Researcher: This site asks a binder to cover exposed hydrophobic side chains while accommodating the charged groups around them, across both helices and loops. The target is an archaeal manganese transport regulator, and the binder is a nanobody.

Target sequence: MTTQTREDYLRALYILDEEKGMLKSSDVAAYLRVSKPSVSEMARHLAGEGLVKSAPYSKLAFTPKGKRIAAKLTSKHRIIELFLKRVLKRSDAFIHEEAHRLEHAFSDESVQRLRKMLGNPKTDPHGKPIPQ

Starting nanobody: EVQLVESGGGLVKPGGSLRLSCAASGRTSSIGTMAWFRQAPGKEREFVSAINTVGRTDYADSVKGRFTISRDNAKNSLYLQMNSLRAEDTAVYYCAATSYFSLYDKASYYAYWGQGTLVTVSS

This is the structural model for those sequences.
């Protein structure tokens, strides 16, 4: 399992939790365009790392540690989106896809420097909160 | 790249029905929300409906209750069932796709567009 794949799952879980208030395996599979067995396998690995736990057998829940890590990854994505829009003047149509590629490449320190450069923003270019 | 090809447009009488299809090909793993927009002669392109990967939908007020959007993620296909058609629904209908999960109703959020299919509602 690659670092990018693990990060993609964690951010997907955060987005779905934010959007729907719950984490269904079927929604994760649809979001990431992967099979339900692949989602089940990843969920088992994340549970072994103490990042998620079972909710009533059709759902998952973040542990506090898991939510903190996923929030950090989501913050990284949203900071990069703001950089692409505000500094590089990229159009809305392409920001998300480019930020997705860049979020796996930027170090945490570089993202912190971007956050400061951008004035410690509280919302991304689309009005979504940037987790602190 | 992602390519989108619409089909199913045509001439229909007021009160009739039509089903539009859109086939996506290419780098379809990057597709999140898909949408229909339309453009009548001399007017700006306007939002019709959107649907995300988990099946949540949004509709313009002018089409609520008459149009139904759906998608098949396995086939990378988008559909629009249009019922109770009116003369005001006459337009070129465009399939659009974005990597975003959110149900945006503004064309500027959509990176990929089809060539459009003409729907004419006329006696």
């Amino acid at each position: 399992m690659t670092t990018q794949t693990r990060e993609d799952y964690l951010r997907a879980l955060y987005i779905l939790d934010e959007e729907k208030g719950m984490l269904k395996s079927s929604d994760v599979a649809a979001y990431l365009r992967v099979s339900k067995p692949s989602v089940s396998e990843m969920a088992r690995h994340l549970a072994g790392e103490g990042l998620v736990k079972s909710a009533p057998y059709s759902k998952l829940a973040f542990t506090p540690k898991g939510k903190r890590i996923a929030a950090k990854l989501t913050s990284k994505h949203r900071i990069i989106e703001l950089f692409l829009k505000r500094v590089l003047k990229r159009s809305d149509a392409f920001i998300h896809e480019e930020a997705h590629r860049l979020e796996h490449a930027f170090s945490d320190e570089s993202v912190q420097r971007l956050r400061k450069m951008l004035g410690n923003p509280k919302t991304d270019p689309h009005g979504k909160p940037i987790p602190q | 790249e992602v390519q989108l090809v619409e089909s199913g447009g045509g001439l229909v009488k007021p009160g009739g029905s039509l089903r539009l299809s859109c086939a996506a090909s290419g780098r379809t793993s990057s597709i999140g929300t898909m949408a229909w927009f339309r453009q009548a002669p001399g007017k700006e392109r306007e939002f019709v409906s959107a649907i995300n990967t988990v099946g949540r939908t949004d509709y313009a007020d002018s089409v609520k209750g008459r149009f139904t959007i759906s998608r098949d993620n396995a086939k990378n296909s988008l559909y629009l069932q249009m019922n109770s058609l009116r003369a005001e629904d006459t337009a070129v209908y465009y399939c659009a796709a974005t990597s975003y999960f959110s149900l945006y109703d503004k064309a500027s959020y959509y990176a990929y567009w089809g060539q459009g299919t003409l729907v004419t509602v006329s006696s």

Modeller: All structures here, and all verdicts on whether binding rises, falls or holds, are computed rather than measured. Numbering runs sequentially along each chain, without an antibody scheme. Each trial is compared with the parent, the best design so far.

Researcher: Does binding rise after Gly32Tyr/Thr53Ile?

Modeller: Yes, it is predicted to rise, and this becomes the parent. In CDR1, Gly32 has no steady contact, whereas tyrosine lies against target Tyr31 and hydrogen-bonds to its backbone. In CDR2, Thr53 only grazes the target, while isoleucine rests on target Ala30 and Arg33.

Elsewhere, binder Ser29 gains a backbone hydrogen bond to target Arg33, and binder Arg56 adds contacts with target Glu19 and Lys20. Framework Asn76 loses its hydrogen bond to Arg33, but framework Arg71 no longer holds a like charge near it. Fuller coverage of this patch probably helps, though neither replacement can be credited alone.

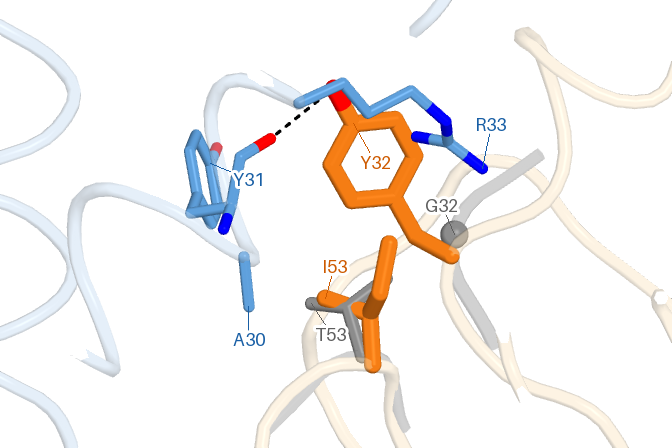
Gly32Tyr/Thr53Ile beside target Ala30, Tyr31 and Arg33, with old side chains gray, new ones orange and target residues blue. Here and below, any dashes link polar atoms that lie close in one sampled model; the description keeps to bonds found in a majority of the models.

Researcher: Is Thr28Asn/Ser29Trp a help, a hindrance or neither?

Modeller: A large hindrance to predicted binding, so the parent stays. Both original CDR1 residues hydrogen-bond through their backbones to target Arg33. The variant cannot be placed reliably on the target, so there are no new contacts to interpret, and this trial alone cannot divide the blame.

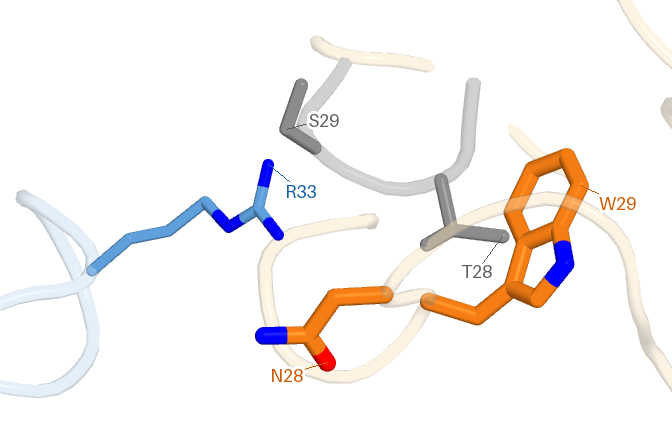
Thr28Asn/Ser29Trp shown with target Arg33.

Researcher: Which way does affinity move with Tyr112Arg?

Modeller: Modelled affinity stays about where it is, and Tyr112 is retained. In the parent, this CDR3 tyrosine only brushes target Glu97. Arginine forms a salt bridge with it, while binder Arg56 stops resting on target Lys20. The new attraction may be offset by that loss, or by the cost of taking water away from charged groups.

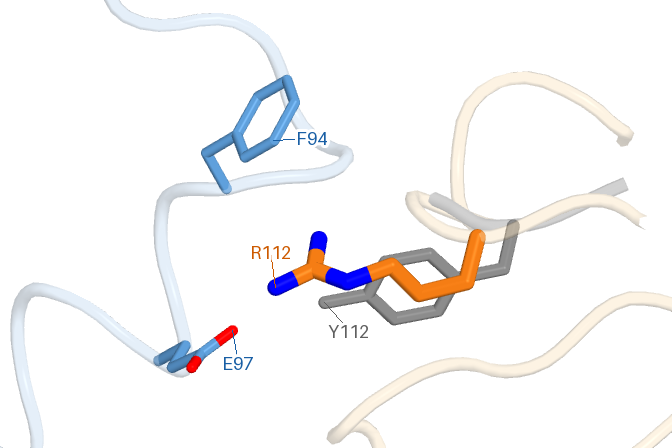
Tyr112Arg with target Phe94 and Glu97.

Researcher: Might the Ala111Leu variant bind more poorly?

Modeller: Yes, poorer binding is expected, so alanine stays. Either residue at this CDR3 position sits against target Ala93 and Phe94, so leucine finds no new partner. Meanwhile, binder Arg56 loses its packing against target Lys20, and binder Ser102 its hydrogen bond to target Lys128. The added bulk may shift the binder where a methyl group already suffices.

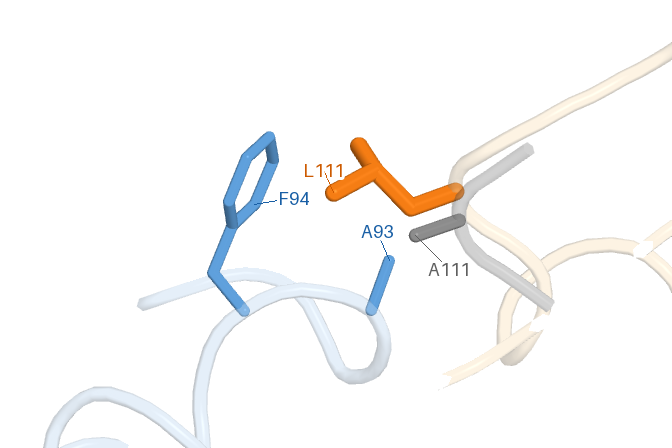
Ala111Leu beside target Ala93 and Phe94.

Researcher: Does Ser29Trp alone tend to improve or spoil binding?

Modeller: It is predicted to spoil it badly, and is dropped. The parent's Ser29 backbone bonds to target Arg33, but with tryptophan there is again no trustworthy bound arrangement. This replacement is therefore enough to do the damage without Thr28Asn. Perhaps the loop cannot house so large a ring while presenting its backbone to Arg33.

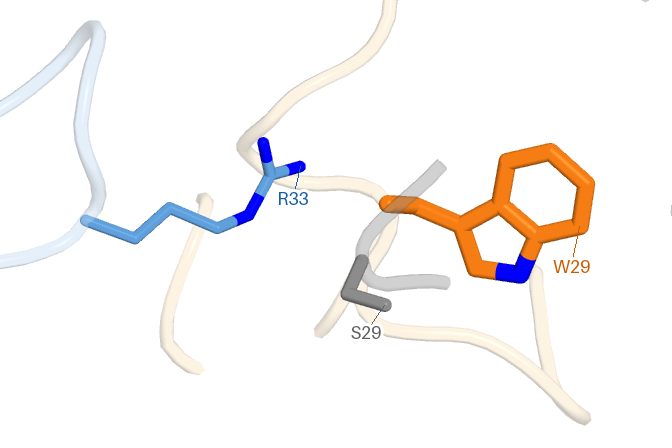
Ser29Trp laid onto the earlier design's pose, with target Arg33.

Researcher: Were the binder to carry Ile53Val/Tyr100Arg, how would it fare?

Modeller: Likely worse than the parent, so neither is kept. Valine retains target Ala30 but loses the packing on Arg33, and binder Arg71 again comes near that positive charge. In CDR3, Tyr100 lies against target Asp92, His96 and His126, hydrogen-bonding to His126 and the Asp92 backbone. Arginine keeps the histidine contacts but trades Asp92 for a salt bridge with target Glu81. The bridge apparently does not repay the losses, though either replacement could be responsible.

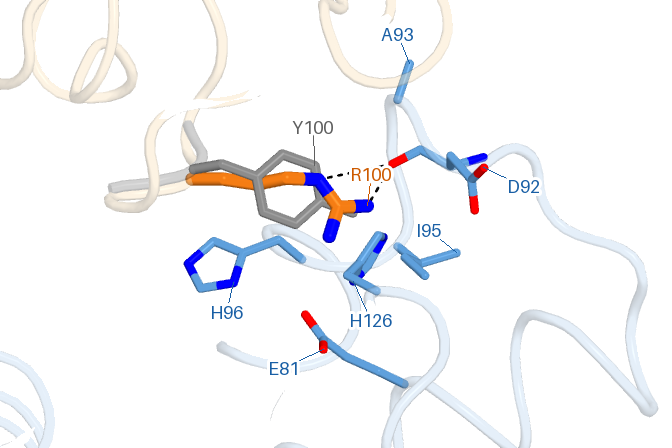
Tyr100Arg among target Glu81, Asp92, His96 and His126.

Researcher: Tell me whether binding rises after Tyr110Met.

Modeller: Yes, computed binding rises, and Met110 joins the parent. Both tyrosine and methionine at this CDR3 position make only glancing contact with target Ala93. The contacts do not explain the gain.

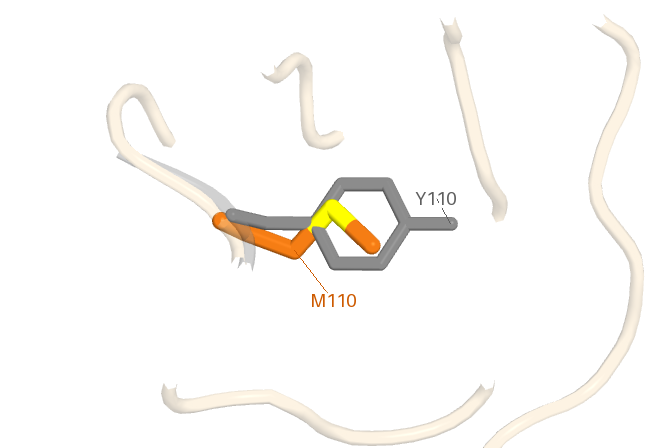
Tyr110Met, with no target residue close enough to be drawn.

Researcher: What is your verdict on Arg56Ser: help, hindrance or neither?

Modeller: A help, by prediction, and it is carried forward. In CDR2, Arg56 forms a salt bridge with target Glu19, hydrogen-bonds to its backbone and leans on target Lys20. Serine gives these up and merely skims Lys20, so the contacts alone would suggest a loss. Possibly, holding a long, flexible, positive side chain beside a lysine costs more than those interactions return.

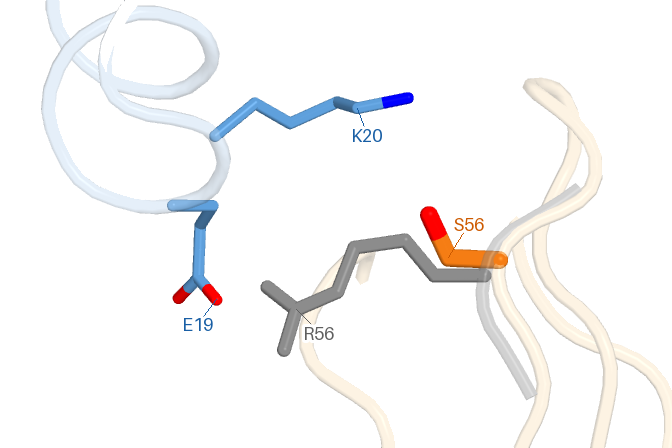
Arg56Ser near target Glu19 and Lys20.

Researcher: In which direction does Ser99Ile take affinity?

Modeller: Sharply downward in the prediction, so serine remains. Ser99 in CDR3 hardly meets target His96 and Glu97, while isoleucine presses against both. Binder Tyr100 also gains contact with target Ala93, and binder Ser108 a hydrogen bond to target Asp92. However, binder Tyr32 loses the packing and hydrogen bond it makes with target Arg33 in this parent, and binder Ser102 loses its bond to target Lys128. A branched side chain here may tilt the binder toward one patch at the expense of others.

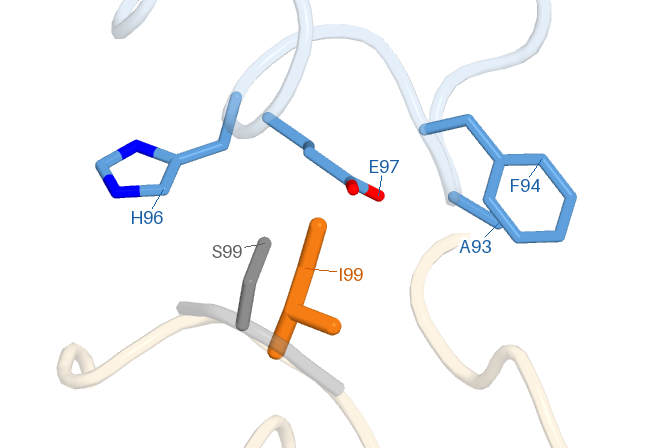
Ser99Ile with target Ala93, Phe94, His96 and Glu97.

Researcher: Should we expect Ser99Met/Tyr109Leu to bind more poorly?

Modeller: Yes, weaker binding is expected, and the parent stands. Methionine goes beyond serine's light touch to lie against target Phe94 and Glu97. Leu109, also in CDR3, contacts target Asp92 and His126 as tyrosine does, and binder Tyr100 gains a hydrogen bond to the target His96 backbone. The result fits a preference for a small residue at 99, but losing the aromatic ring at 109 could also account for it.

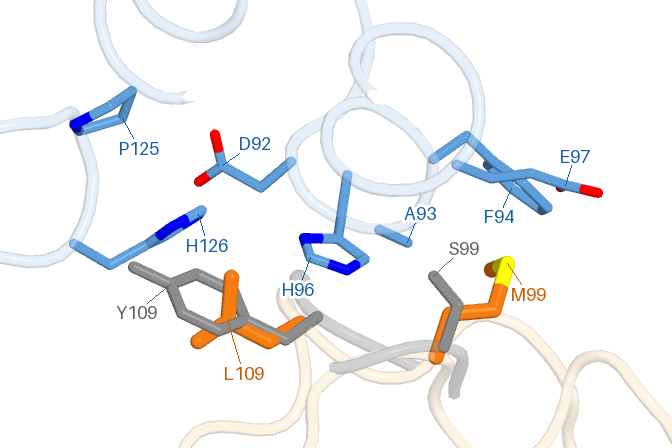
Ser99Met/Tyr109Leu with target Asp92, Phe94, Glu97 and His126.

Researcher: Does Val54Ile/Tyr100Glu tend to improve binding or spoil it?

Modeller: It tends to spoil modelled binding, so both are left behind. In CDR2, isoleucine keeps valine's contact with target Asp27 and adds Leu16 and Lys20. Glutamate loses Tyr100's contacts with target Asp92, His96 and His126, and puts a negative charge near target Glu81. Binder Tyr32 also lets go of target Arg33, and binder Ser102 of target Glu19. Exchanging a well-seated ring for a repelling charge is the plausible cause, but the two replacements are not separated.

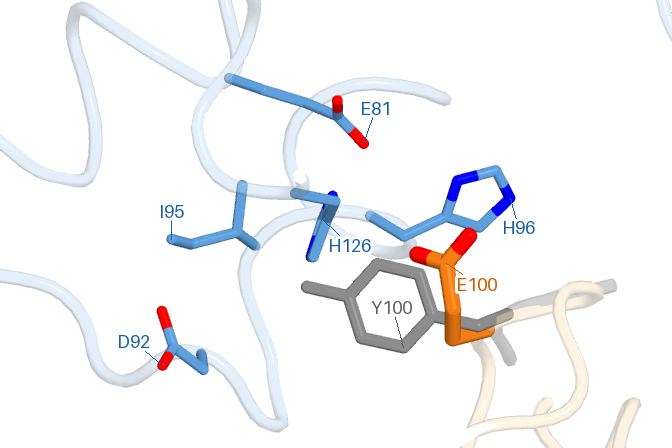
Tyr100Glu among target Glu81, Asp92, His96 and His126.

Researcher: How would a binder carrying Ser30Arg fare against the parent?

Modeller: Likely on par, so Ser30 stays. This CDR1 serine scarcely reaches target Glu97. Arginine lies against it without forming a salt bridge, which suggests that simply bringing a positive residue to this acid offers little.

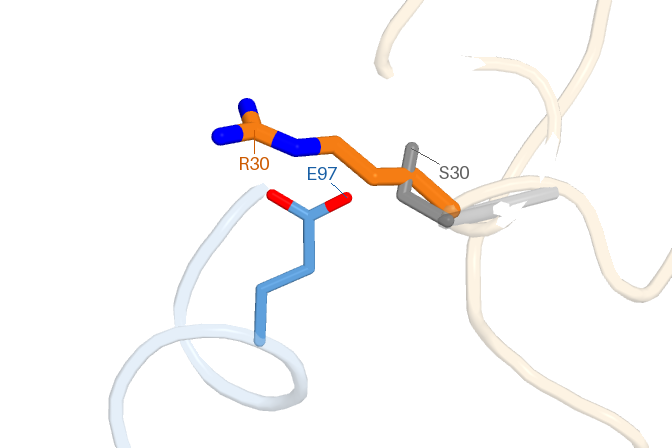
Ser30Arg beside target Glu97.

Researcher: Does binding rise with Ser102Trp?

Modeller: No, it is predicted to fall, and serine is kept. Ser102 in CDR3 hydrogen-bonds to target Glu19 and Lys128. Tryptophan replaces those bonds with packing against target Ile15, Glu18, Glu19 and Lys128, while binder Tyr32 loses its hold on target Arg33. A small hydroxyl, able to donate and accept hydrogen bonds, seems better suited to this largely charged patch than a broad ring.

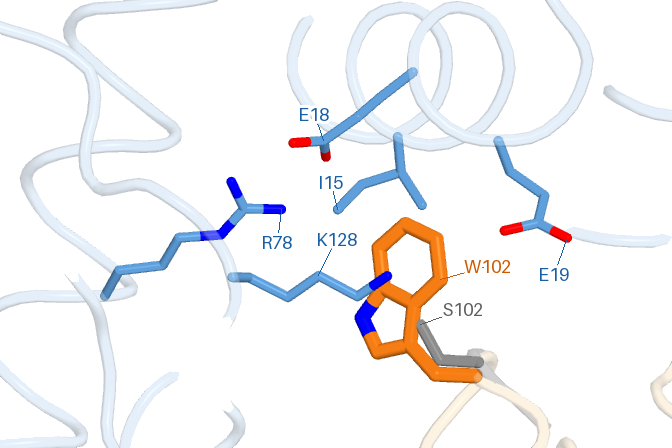
Ser102Trp with target Ile15, Glu18, Glu19 and Lys128.

Researcher: Would you call Phe101Met a help, a hindrance or neither?

Modeller: A predicted hindrance, so phenylalanine remains. From CDR3, Phe101 nestles against target Ile15, Leu16, Glu19 and Tyr31, all in helices. Methionine retains only Ile15 and Tyr31. Both side chains are hydrophobic, so the ring's width and rigidity probably matter for spanning this surface.

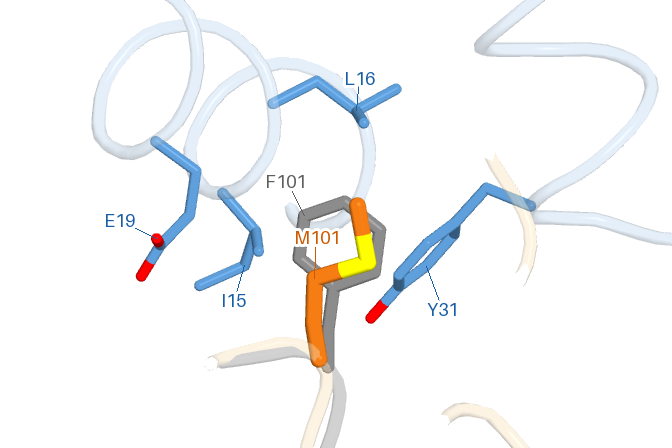
Phe101Met with target Ile15, Leu16, Glu19 and Tyr31.

Researcher: Where does affinity move with Ser29Asn?

Modeller: Essentially nowhere in the prediction, and the parent is unchanged. Asparagine preserves the backbone hydrogen bond to target Arg33 and adds packing against it, with no evident benefit. Set beside the tryptophan result, this suggests that position 29 accepts a modest polar side chain that leaves the backbone contact intact.

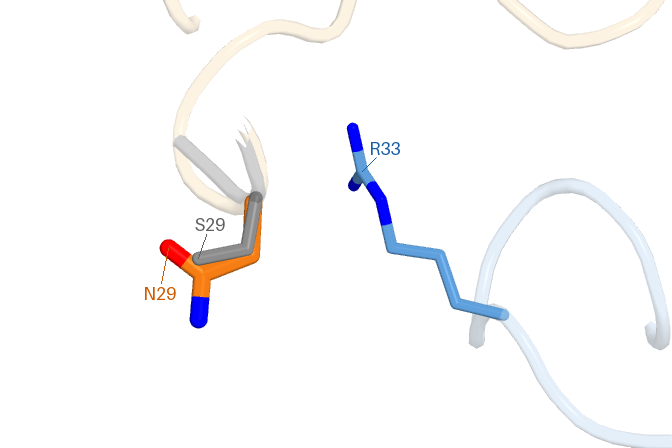
Ser29Asn beside target Arg33.

Researcher: Which design is best overall?

Modeller: The one carrying Gly32Tyr/Thr53Ile/Arg56Ser/Tyr110Met. It is predicted to bind far better than the starting nanobody, with moderate confidence in the modelled interface.

Final sequence: EVQLVESGGGLVKPGGSLRLSCAASGRTSSIYTMAWFRQAPGKEREFVSAINIVGSTDYADSVKGRFTISRDNAKNSLYLQMNSLRAEDTAVYYCAATSYFSLYDKASYMAYWGQGTLVTVSS

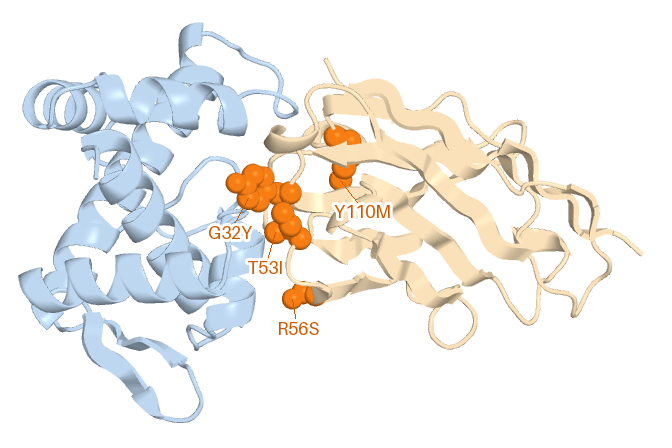
The whole final complex, with the target pale blue, the binder pale orange and side chains that differ from the start as orange spheres.

Researcher: What does this target want from a binder?

Modeller: The predictions favor surrounding target Arg33 with backbone hydrogen bonds from binder residues 28, 29 and 31, while Tyr32 and Ile53, supported as a pair, add aromatic and aliphatic cover over target Ala30, Tyr31 and Arg33. In CDR3, they favor phenylalanine at 101 on the helical patch. Tyrosines at 100 and 109 cover target Asp92 and His126, although their replacements appear only alongside others.

Around these contacts, the predictions favor small residues: serine at 56, 102 and probably 99, alanine at 111, and serine or asparagine at 29. Methionine is preferred to tyrosine at 110 for reasons that remain unclear.

They argue against tryptophan at 29 or 102, extra hydrophobic bulk at 99 or 111 and, less certainly, either charge at 100. Arginines beside target Glu97 bring no clear predicted gain at 30 or 112. On this surface, a new salt bridge or added packing has to be weighed against the contacts it may disturb elsewhere.